Biochemist: The target is an ATP synthase F1 delta/epsilon subunit N-terminal domain-containing protein from a Candidatus Saccharibacteria bacterium: MAFGKKKAAVAPKEEAKPQKKEELKDEKGKPLMHVKVYAPFKNYFDEPAYSISAENHTGPFDILPRHHNFMTLMSACEMKIVAPTGDKTIRITRAVMHVKADQVVVFLDV

The starting binder is a nanobody, numbered sequentially along its chain: QVQLQESGGGLVQAGGSLRLSCAASGSSISDGLAGWYRQAPGKQREFVAISFEDFSIPAGSVKGRFTISRDNAKNTVYLQMNSLEPEDTAVYYCNVKLNGDDYWGQGTQVTVSA

Structure prediction before any mutation:
């Protein structure tokens, strides 16, 4: 018996197709989004997350799964990522965050 | 690897316009964060404008006067600079952040005379 979620769609029969991550959820059905944080010379983060908290020119803000398309220049802050693998805090001075289709990309050191 | 080459700098009178170009070679930059930065003598390098996908963000000091754009078919980034002021005098650098790497051009001089 499934509570509040759709079962898997019909699998392809002849050819493998590129895997899409349309709606990420954890084991308990809690929504996730995929977060990538880039800086010169290494990636800081590339995992699913429950939320990101940060600041821009209007003040503090949060991004959760299913957020509308959004791009902002972030101010100096402690960017906090809450994830199934644990919480992470990244201190930034200026960065760009781009949110689209449950994908969050952060470019540090802009 | 990506190589960036700026062009279009020069001397212009106040109130004039210039268009800077940044040609990329080596790999496509369409998936990257493109940007223009500038550094005046004795100053720290400052952000001018950035673009990713269908978004762009100009610095406040150039908002309404400068426009970043890109032509992915030509693998090129542009900065249209209008209503130039002497305070815009600087070396302008193209930057692309792509797949965790950070690429810079060598810069092009823009000089705005009163």
């Amino acid at each position: 018996m499934a509570f509040g979620k759709k079962k898997a769609a019909v699998a392809p029969k002849e050819e493998a197709k590129p895997q899409k991550k349309e709606e990420l959820k954890d084991e308990k059905g809690k929504p996730l989004m995929h977060v990538k944080v880039y800086a010169p010379f290494k990636n800081y983060f590339d995992e699913p997350a429950y939320s990101i908290s940060a600041e821009n020119h209007t003040g503090p803000f949060d991004i959760l799964p299913r957020h509308h398309n959004f791009m902002t220049l972030m101010s100096a802050c402690e960017m906090k990522i809450v994830a199934p693998t644990g919480d992470k805090t990244i201190r930034i001075t200026r960065a760009v965050m781009h949110v689209k289709a449950d994908q969050v990309v952060v470019f540090l050191d802009v | 690897q990506v190589q960036l080459q700026e062009s279009g700098g020069g001397l212009v009178q106040a109130g004039g316009s210039l268009r800077l170009s940044c040609a990329a070679s080596g790999s496509s930059i369409s998936d990257g964060l493109a940007g223009w930065y500038r550094q005046a003598p004795g100053k720290q390098r400052e952000f001018v404008a950035i673009s990713f996908e269908d978004f762009s963000i100009p610095a406040g000091s150039v908002k309404g006067r400068f426009t970043i754009s890109r032509d992915n078919a030509k693998n090129t980034v542009y900065l249209q600079m209008n209503s130039l002021e002497p305070e815009d005098t600087a070396v302008y650098y193209c930057n692309v952040k792509l797949n965790g790497d950070d690429y810079w051009g060598q810069g092009t001089q823009v000089t705005v005379s009163a």

Where does it sit?

Structural biologist: Against a largely hydrophobic patch of strands and loops. CDR1 and CDR2 cover target M71, V96, H98 and F107, framework Y37 and F47 meet target V110 and L73, and CDR3 reaches the target's P40–F41 loop. All structures and binding effects here are computed, not measured. Each mutant is compared with the reference, the best design so far.

Biochemist: What happens with F52→H in CDR2 and K97→V in CDR3?

Structural biologist: That mutant ranks worse. Binder F52 lies against target H98 and F107, while K97 touches target V110 and hydrogen-bonds to the D109 backbone. Histidine is more polar and valine's side chain cannot make that bond, but the mutant's placement is uncertain, so these are only possible causes.

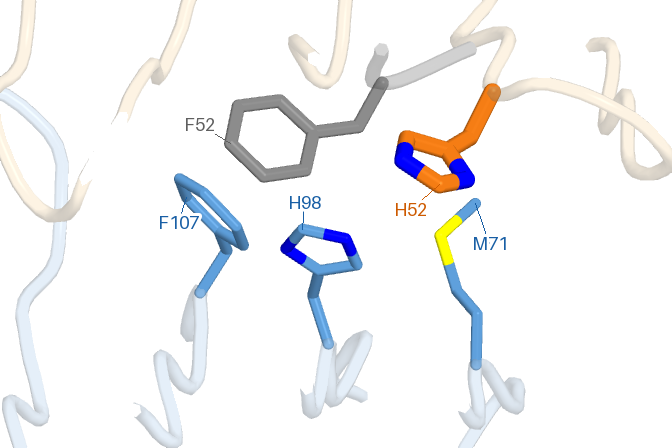
F52→H near target M71, H98 and F107, with the old side chain gray, the new one orange and target residues blue. Each close-up shows one of several predicted models, with close polar atoms joined by dashes; a bond that most other predictions lack is treated as absent in the text.

Biochemist: And I50→L in CDR2 with G100→K in CDR3?

Structural biologist: It ranks lower. Binder I50 touches target V96, and G100 forms a backbone hydrogen bond with target F41. Reshaping one side chain and adding another might disturb either contact, but no reliable complex emerges to show it.

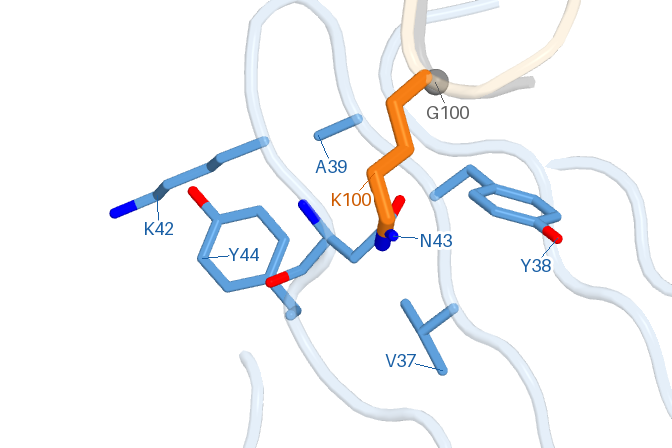
G100→K, overlaid on the reference pose, near target Y38, A39 and K42.

Biochemist: What about I50→R and G100→P?

Structural biologist: They are predicted to impair binding greatly, and the pose is unresolved. Arginine brings charge to a position facing target V96, and proline lacks the backbone NH that might serve the bond to target F41.

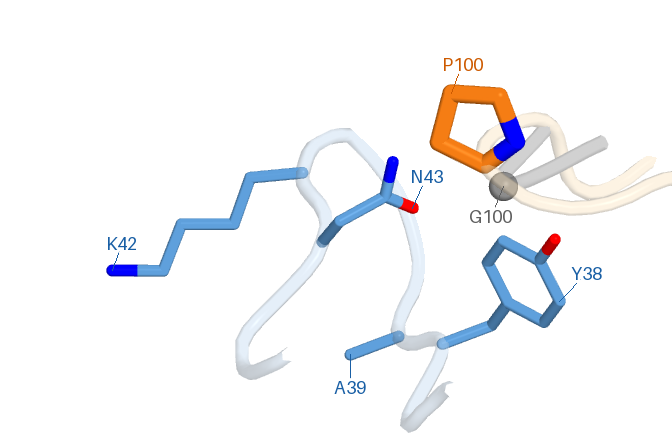
G100→P, overlaid on the reference pose, near target Y38, A39, K42 and N43.

Biochemist: Take F55→R in CDR2 with D102→E in CDR3.

Structural biologist: Far worse, with no dependable placement. Binder F55 covers target M71 and H98, and D102 touches target P40. Trading a ring for a charge is more drastic than lengthening an acid, though their effects cannot be separated.

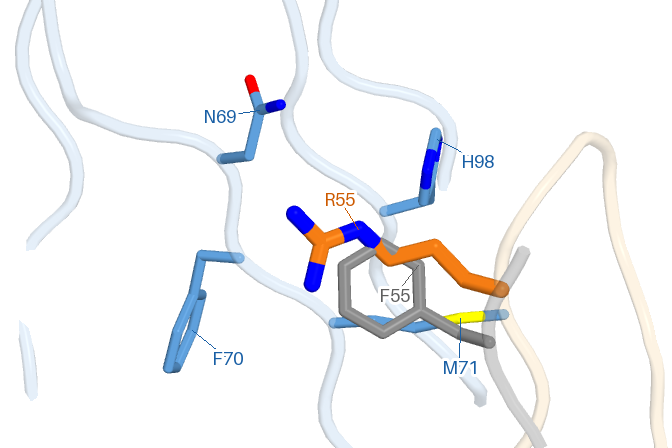
F55→R near target N69, F70, M71 and H98.

Biochemist: How do I50→L, F52→M and K97→R fare together?

Structural biologist: This mutant ranks better and becomes the reference. Binder position 50 switches from target V96 to V110, and the flexible M52 keeps H98 and F107 while adding M71. R97 gives up V110 but lies against target P40 and F107, bonding to the backbones of both L108 and D109. Arginine's broad tip, rich in hydrogen-bond donors, plausibly suits those exposed carbonyls, although the three substitutions share the credit.

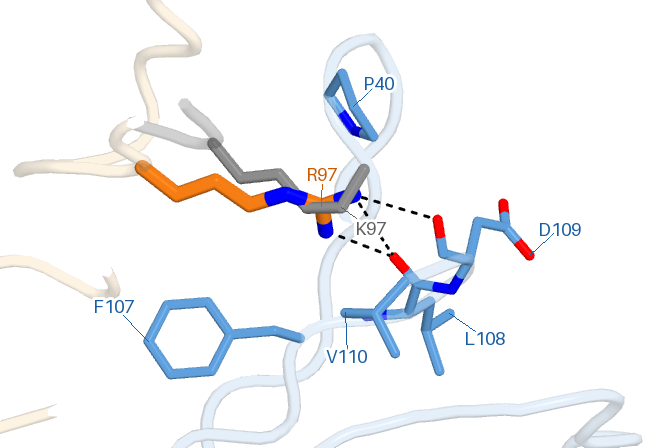
K97→R near target P40, F107, L108, D109 and V110.

Biochemist: From there, M52→F and S56→Y, both in CDR2?

Structural biologist: The ranking is essentially unchanged, so the reference stays. Binder F52 meets target M71, H98 and F107 just as methionine does, and neither residue at 56 engages the target consistently. Position 52 appears to accept a ring or a flexible hydrophobic chain.

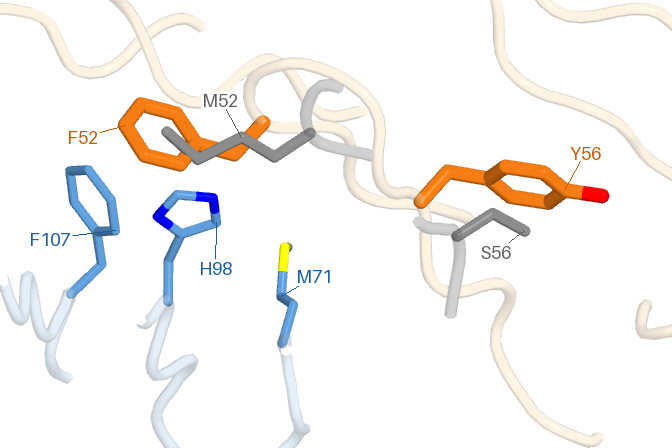
M52→F and S56→Y, with target M71, H98 and F107.

Biochemist: And M52→Y with G100→K?

Structural biologist: This pair is predicted to improve binding greatly, and is carried forward. Binder Y52 keeps methionine's partners. Where G100 only grazes target Y38 and P40 in the outgoing reference, lysine lies along target F41 and K42 and regains the backbone bond to F41. Binder R97 trades its bond to target D109 for one to the Y38 backbone, and N99 also meets Y38. A better-seated CDR3 may explain the gain, even though G100→K appeared earlier in a lower-ranking mutant.

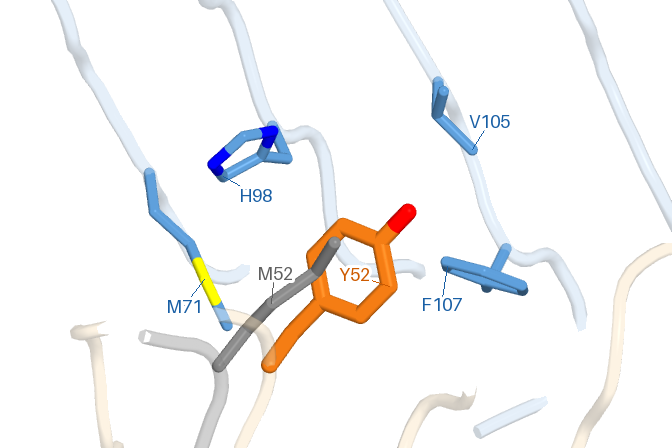
M52→Y near target M71, H98, V105 and F107.

Biochemist: What do L50→Y and R97→K do?

Structural biologist: They rank far lower. Binder Y50 adds target F107 to its V110 contact, but K97 only touches target Y38, losing arginine's backbone bonds. The nanobody shifts, pulling framework Y37 off target V110 and F47 off L73 and R94. Positive charge alone seems insufficient at 97, though the bulkier tyrosine could also drive the shift.

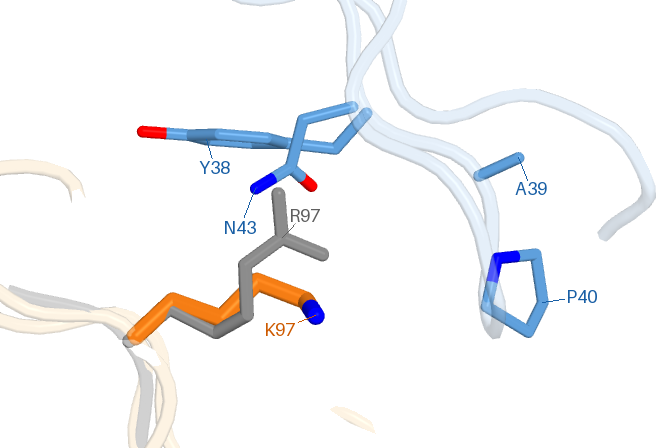
R97→K, with the reference binder overlaid on the new pose, near target Y38, A39, P40 and N43.

Biochemist: Suppose we take I57→V in CDR2 and R97→Q.

Structural biologist: The mutant ranks much worse and cannot be placed reliably. Binder I57 spans target M71, T72 and L73, which the smaller valine may cover less well. Glutamine can donate hydrogen bonds but lacks arginine's reach and charge.

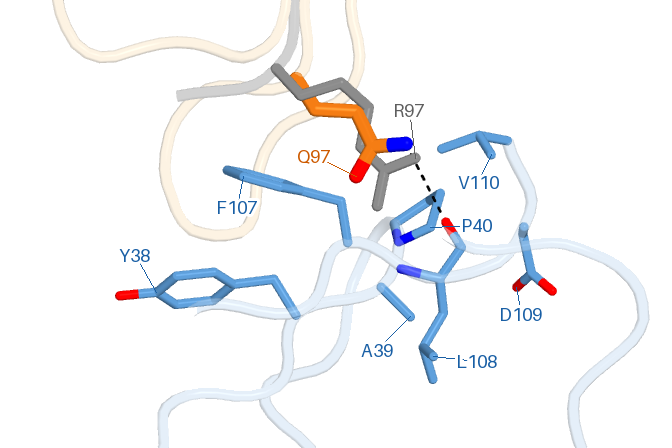
R97→Q near target Y38, P40, F107 and L108.

Biochemist: How about Y52→M with F55→H?

Structural biologist: It ranks higher, giving a new reference. Binder M52 retains target M71, H98 and F107. H55 touches only target M71, whereas phenylalanine also reaches N69, F70 and H98, and binder K100 gains target Y38. With CDR2 touching less, the contacts do not readily explain the improvement.

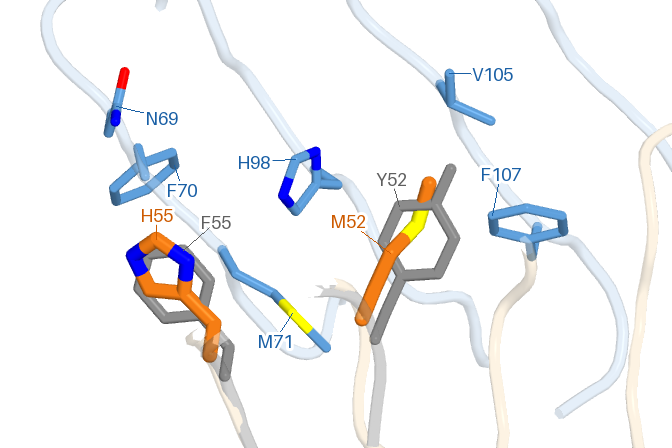
Y52→M and F55→H near target N69, F70, M71, H98 and F107.

Biochemist: What of L33→E in CDR1, S51→G in CDR2 and D101→E in CDR3?

Structural biologist: Together they are predicted to impair binding severely. Binder L33 rests on target V96 and F107, while E33 forms a salt bridge with target K36 in a different pose. Positions 51 and 101 lose their faint contacts with target M71 and F41. A charge probably sits poorly on leucine's hydrophobic patch.

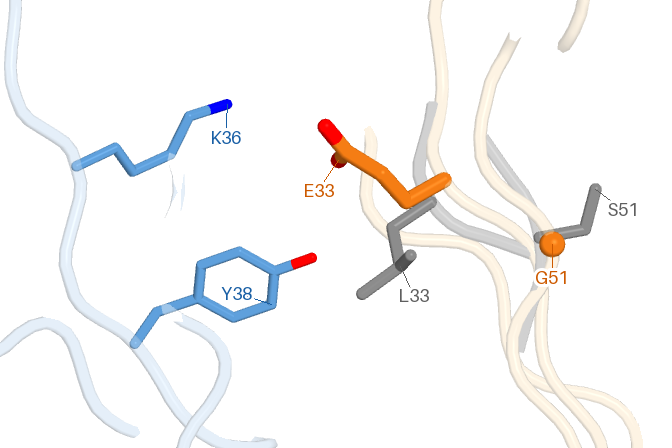
L33→E and S51→G, with the reference binder overlaid on the new pose, near target K36 and Y38.

Biochemist: And L33→I, H55→I and N99→M?

Structural biologist: That combination ranks far worse. It alters the binder's contacts with target V96 and F107, with M71, and with Y38, respectively. All three new side chains are hydrophobic, but that evidently isn't enough, and without a trustworthy pose the cause stays open.

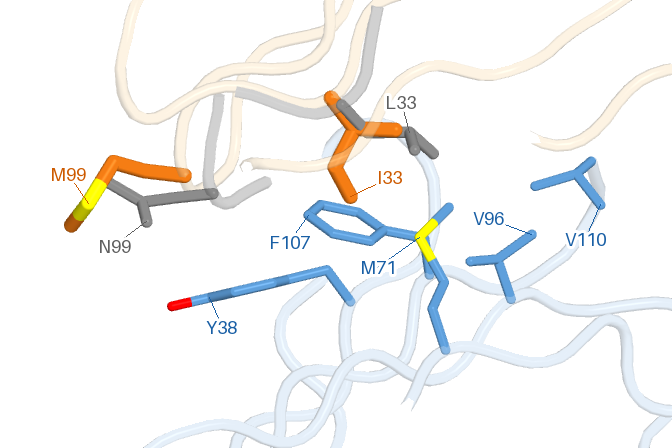
L33→I and N99→M, overlaid on the reference pose, near target Y38, V96 and F107.

Biochemist: S51→T with R97→H?

Structural biologist: Much lower, and the arrangement is uncertain. Binder S51 only brushes target M71, so I suspect position 97 more. Histidine is probably too short to bridge the target's Y38 and L108 backbones.

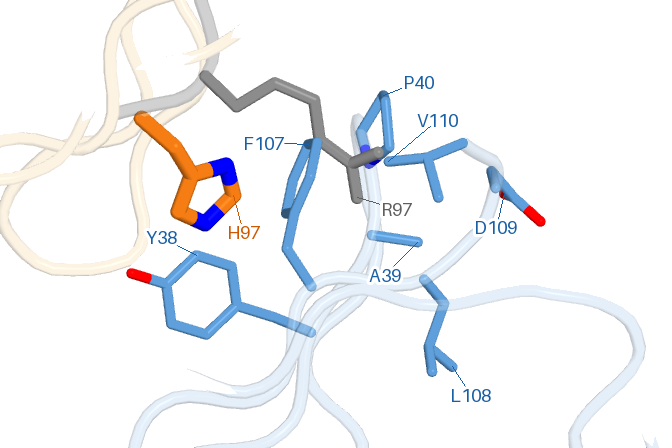
R97→H near target Y38, P40, F107 and L108.

Biochemist: What happens with L33→I and K100→M?

Structural biologist: The ranking falls steeply. Binder I33 has no lasting contact, and M100 leaves target Y38 and F41 for H34 and K36, bonding to K36 instead of F41. The pose shifts, and framework Y37 and F47 lose their usual partners. Either isoleucine's branching near the backbone or the lost charge could unseat the nanobody.

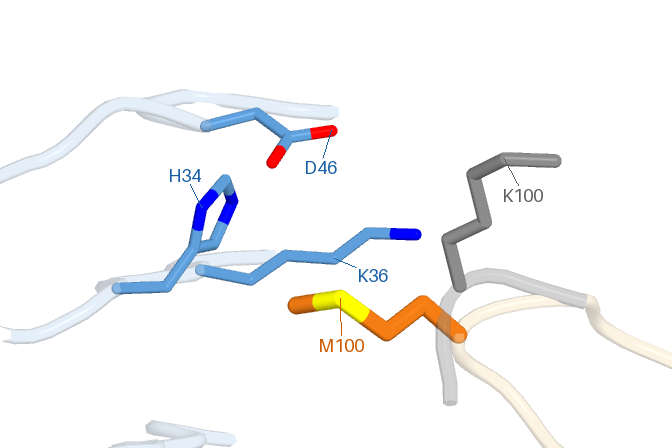
K100→M, with the reference binder overlaid on the new pose, near target H34, K36 and D46.

Biochemist: How does H55→F with R97→V compare?

Structural biologist: It ranks far worse, with no convincing pose. Earlier references carry F55 against target M71, so the likelier cause is valine, whose side chain cannot replace R97's hydrogen bonds.

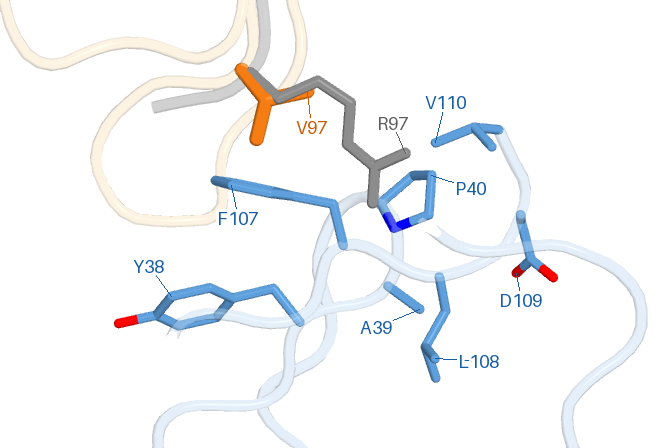
R97→V, overlaid on the reference pose, near target Y38, P40, F107 and L108.

Biochemist: And R97→S with K100→Y?

Structural biologist: These are predicted to impair binding sharply, leaving the placement unclear. Serine probably cannot reach arginine's backbone partners, and a rigid tyrosine may not follow lysine's path along target Y38 and F41.

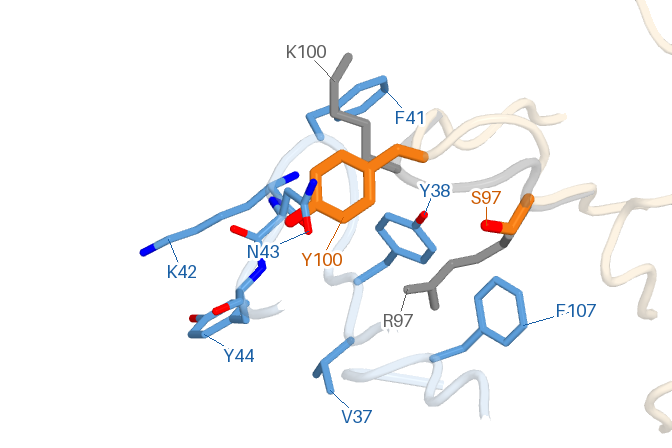
K100→Y and R97→S, overlaid on the reference pose, near target Y38, F41, K42 and F107.

Biochemist: What about L33→V with S51→N and E53→L in CDR2?

Structural biologist: This mutant ranks far lower and has no settled pose. Valine shortens the binder's reach toward target V96 and F107, and asparagine enlarges a marginal position. Binder E53 touches target H98 and forms a salt bridge with the target's own K100, which leucine cannot do.

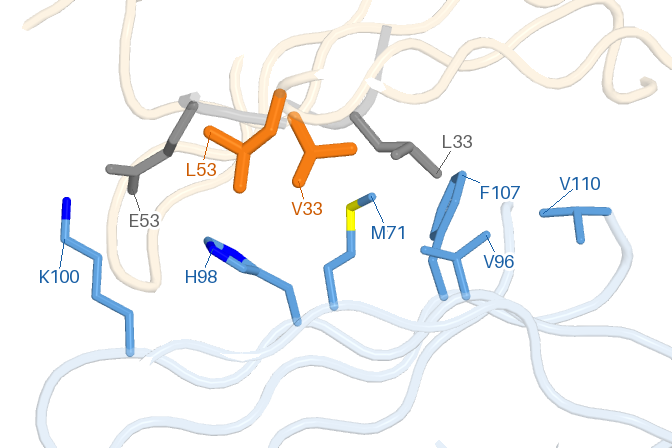
L33→V and E53→L near target V96, H98, K100 and F107.

Biochemist: Which design comes out best overall?

Structural biologist: The one carrying I50→L, F52→M, F55→H, K97→R and G100→K, which ranks far above the start and has a confidently predicted interface: QVQLQESGGGLVQAGGSLRLSCAASGSSISDGLAGWYRQAPGKQREFVALSMEDHSIPAGSVKGRFTISRDNAKNTVYLQMNSLEPEDTAVYYCNVRLNKDDYWGQGTQVTVSA

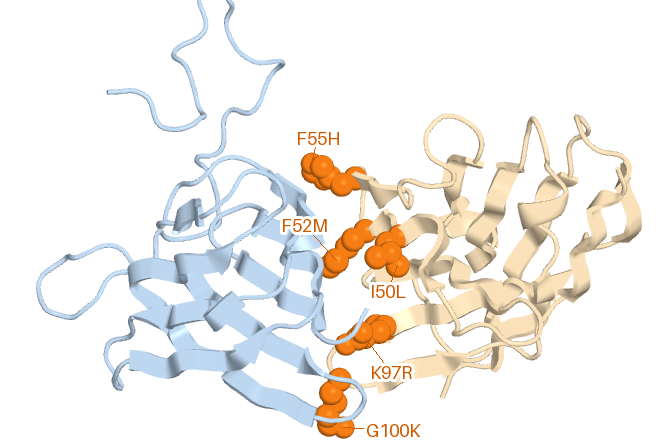
The final complex, with the target pale blue, the binder pale orange and side chains differing from the start as orange spheres.

Biochemist: So what does this target want from a binder?

Structural biologist: The predictions favor hydrophobic coverage with a few polar anchors, though no substitution is tested alone. Binder L33 covers target V96 and F107, L50 and Y37 meet V110, and F47 and I57 meet L73. Position 52 takes methionine, phenylalanine or tyrosine against target M71, H98 and F107, with histidine or phenylalanine nearby at 55.

The favored anchors are binder R97, bonding to the target's Y38 and L108 backbones, binder K100, lying along the F41 loop with a backbone bond, and binder E53, pairing with target K100. The predictions argue against replacing R97, even with lysine, or L33, even with isoleucine. They also disfavor mutants with charged residues at 33, 50 or 55 or proline at 100, and those that gain contacts by sliding the framework off its hydrophobic patch.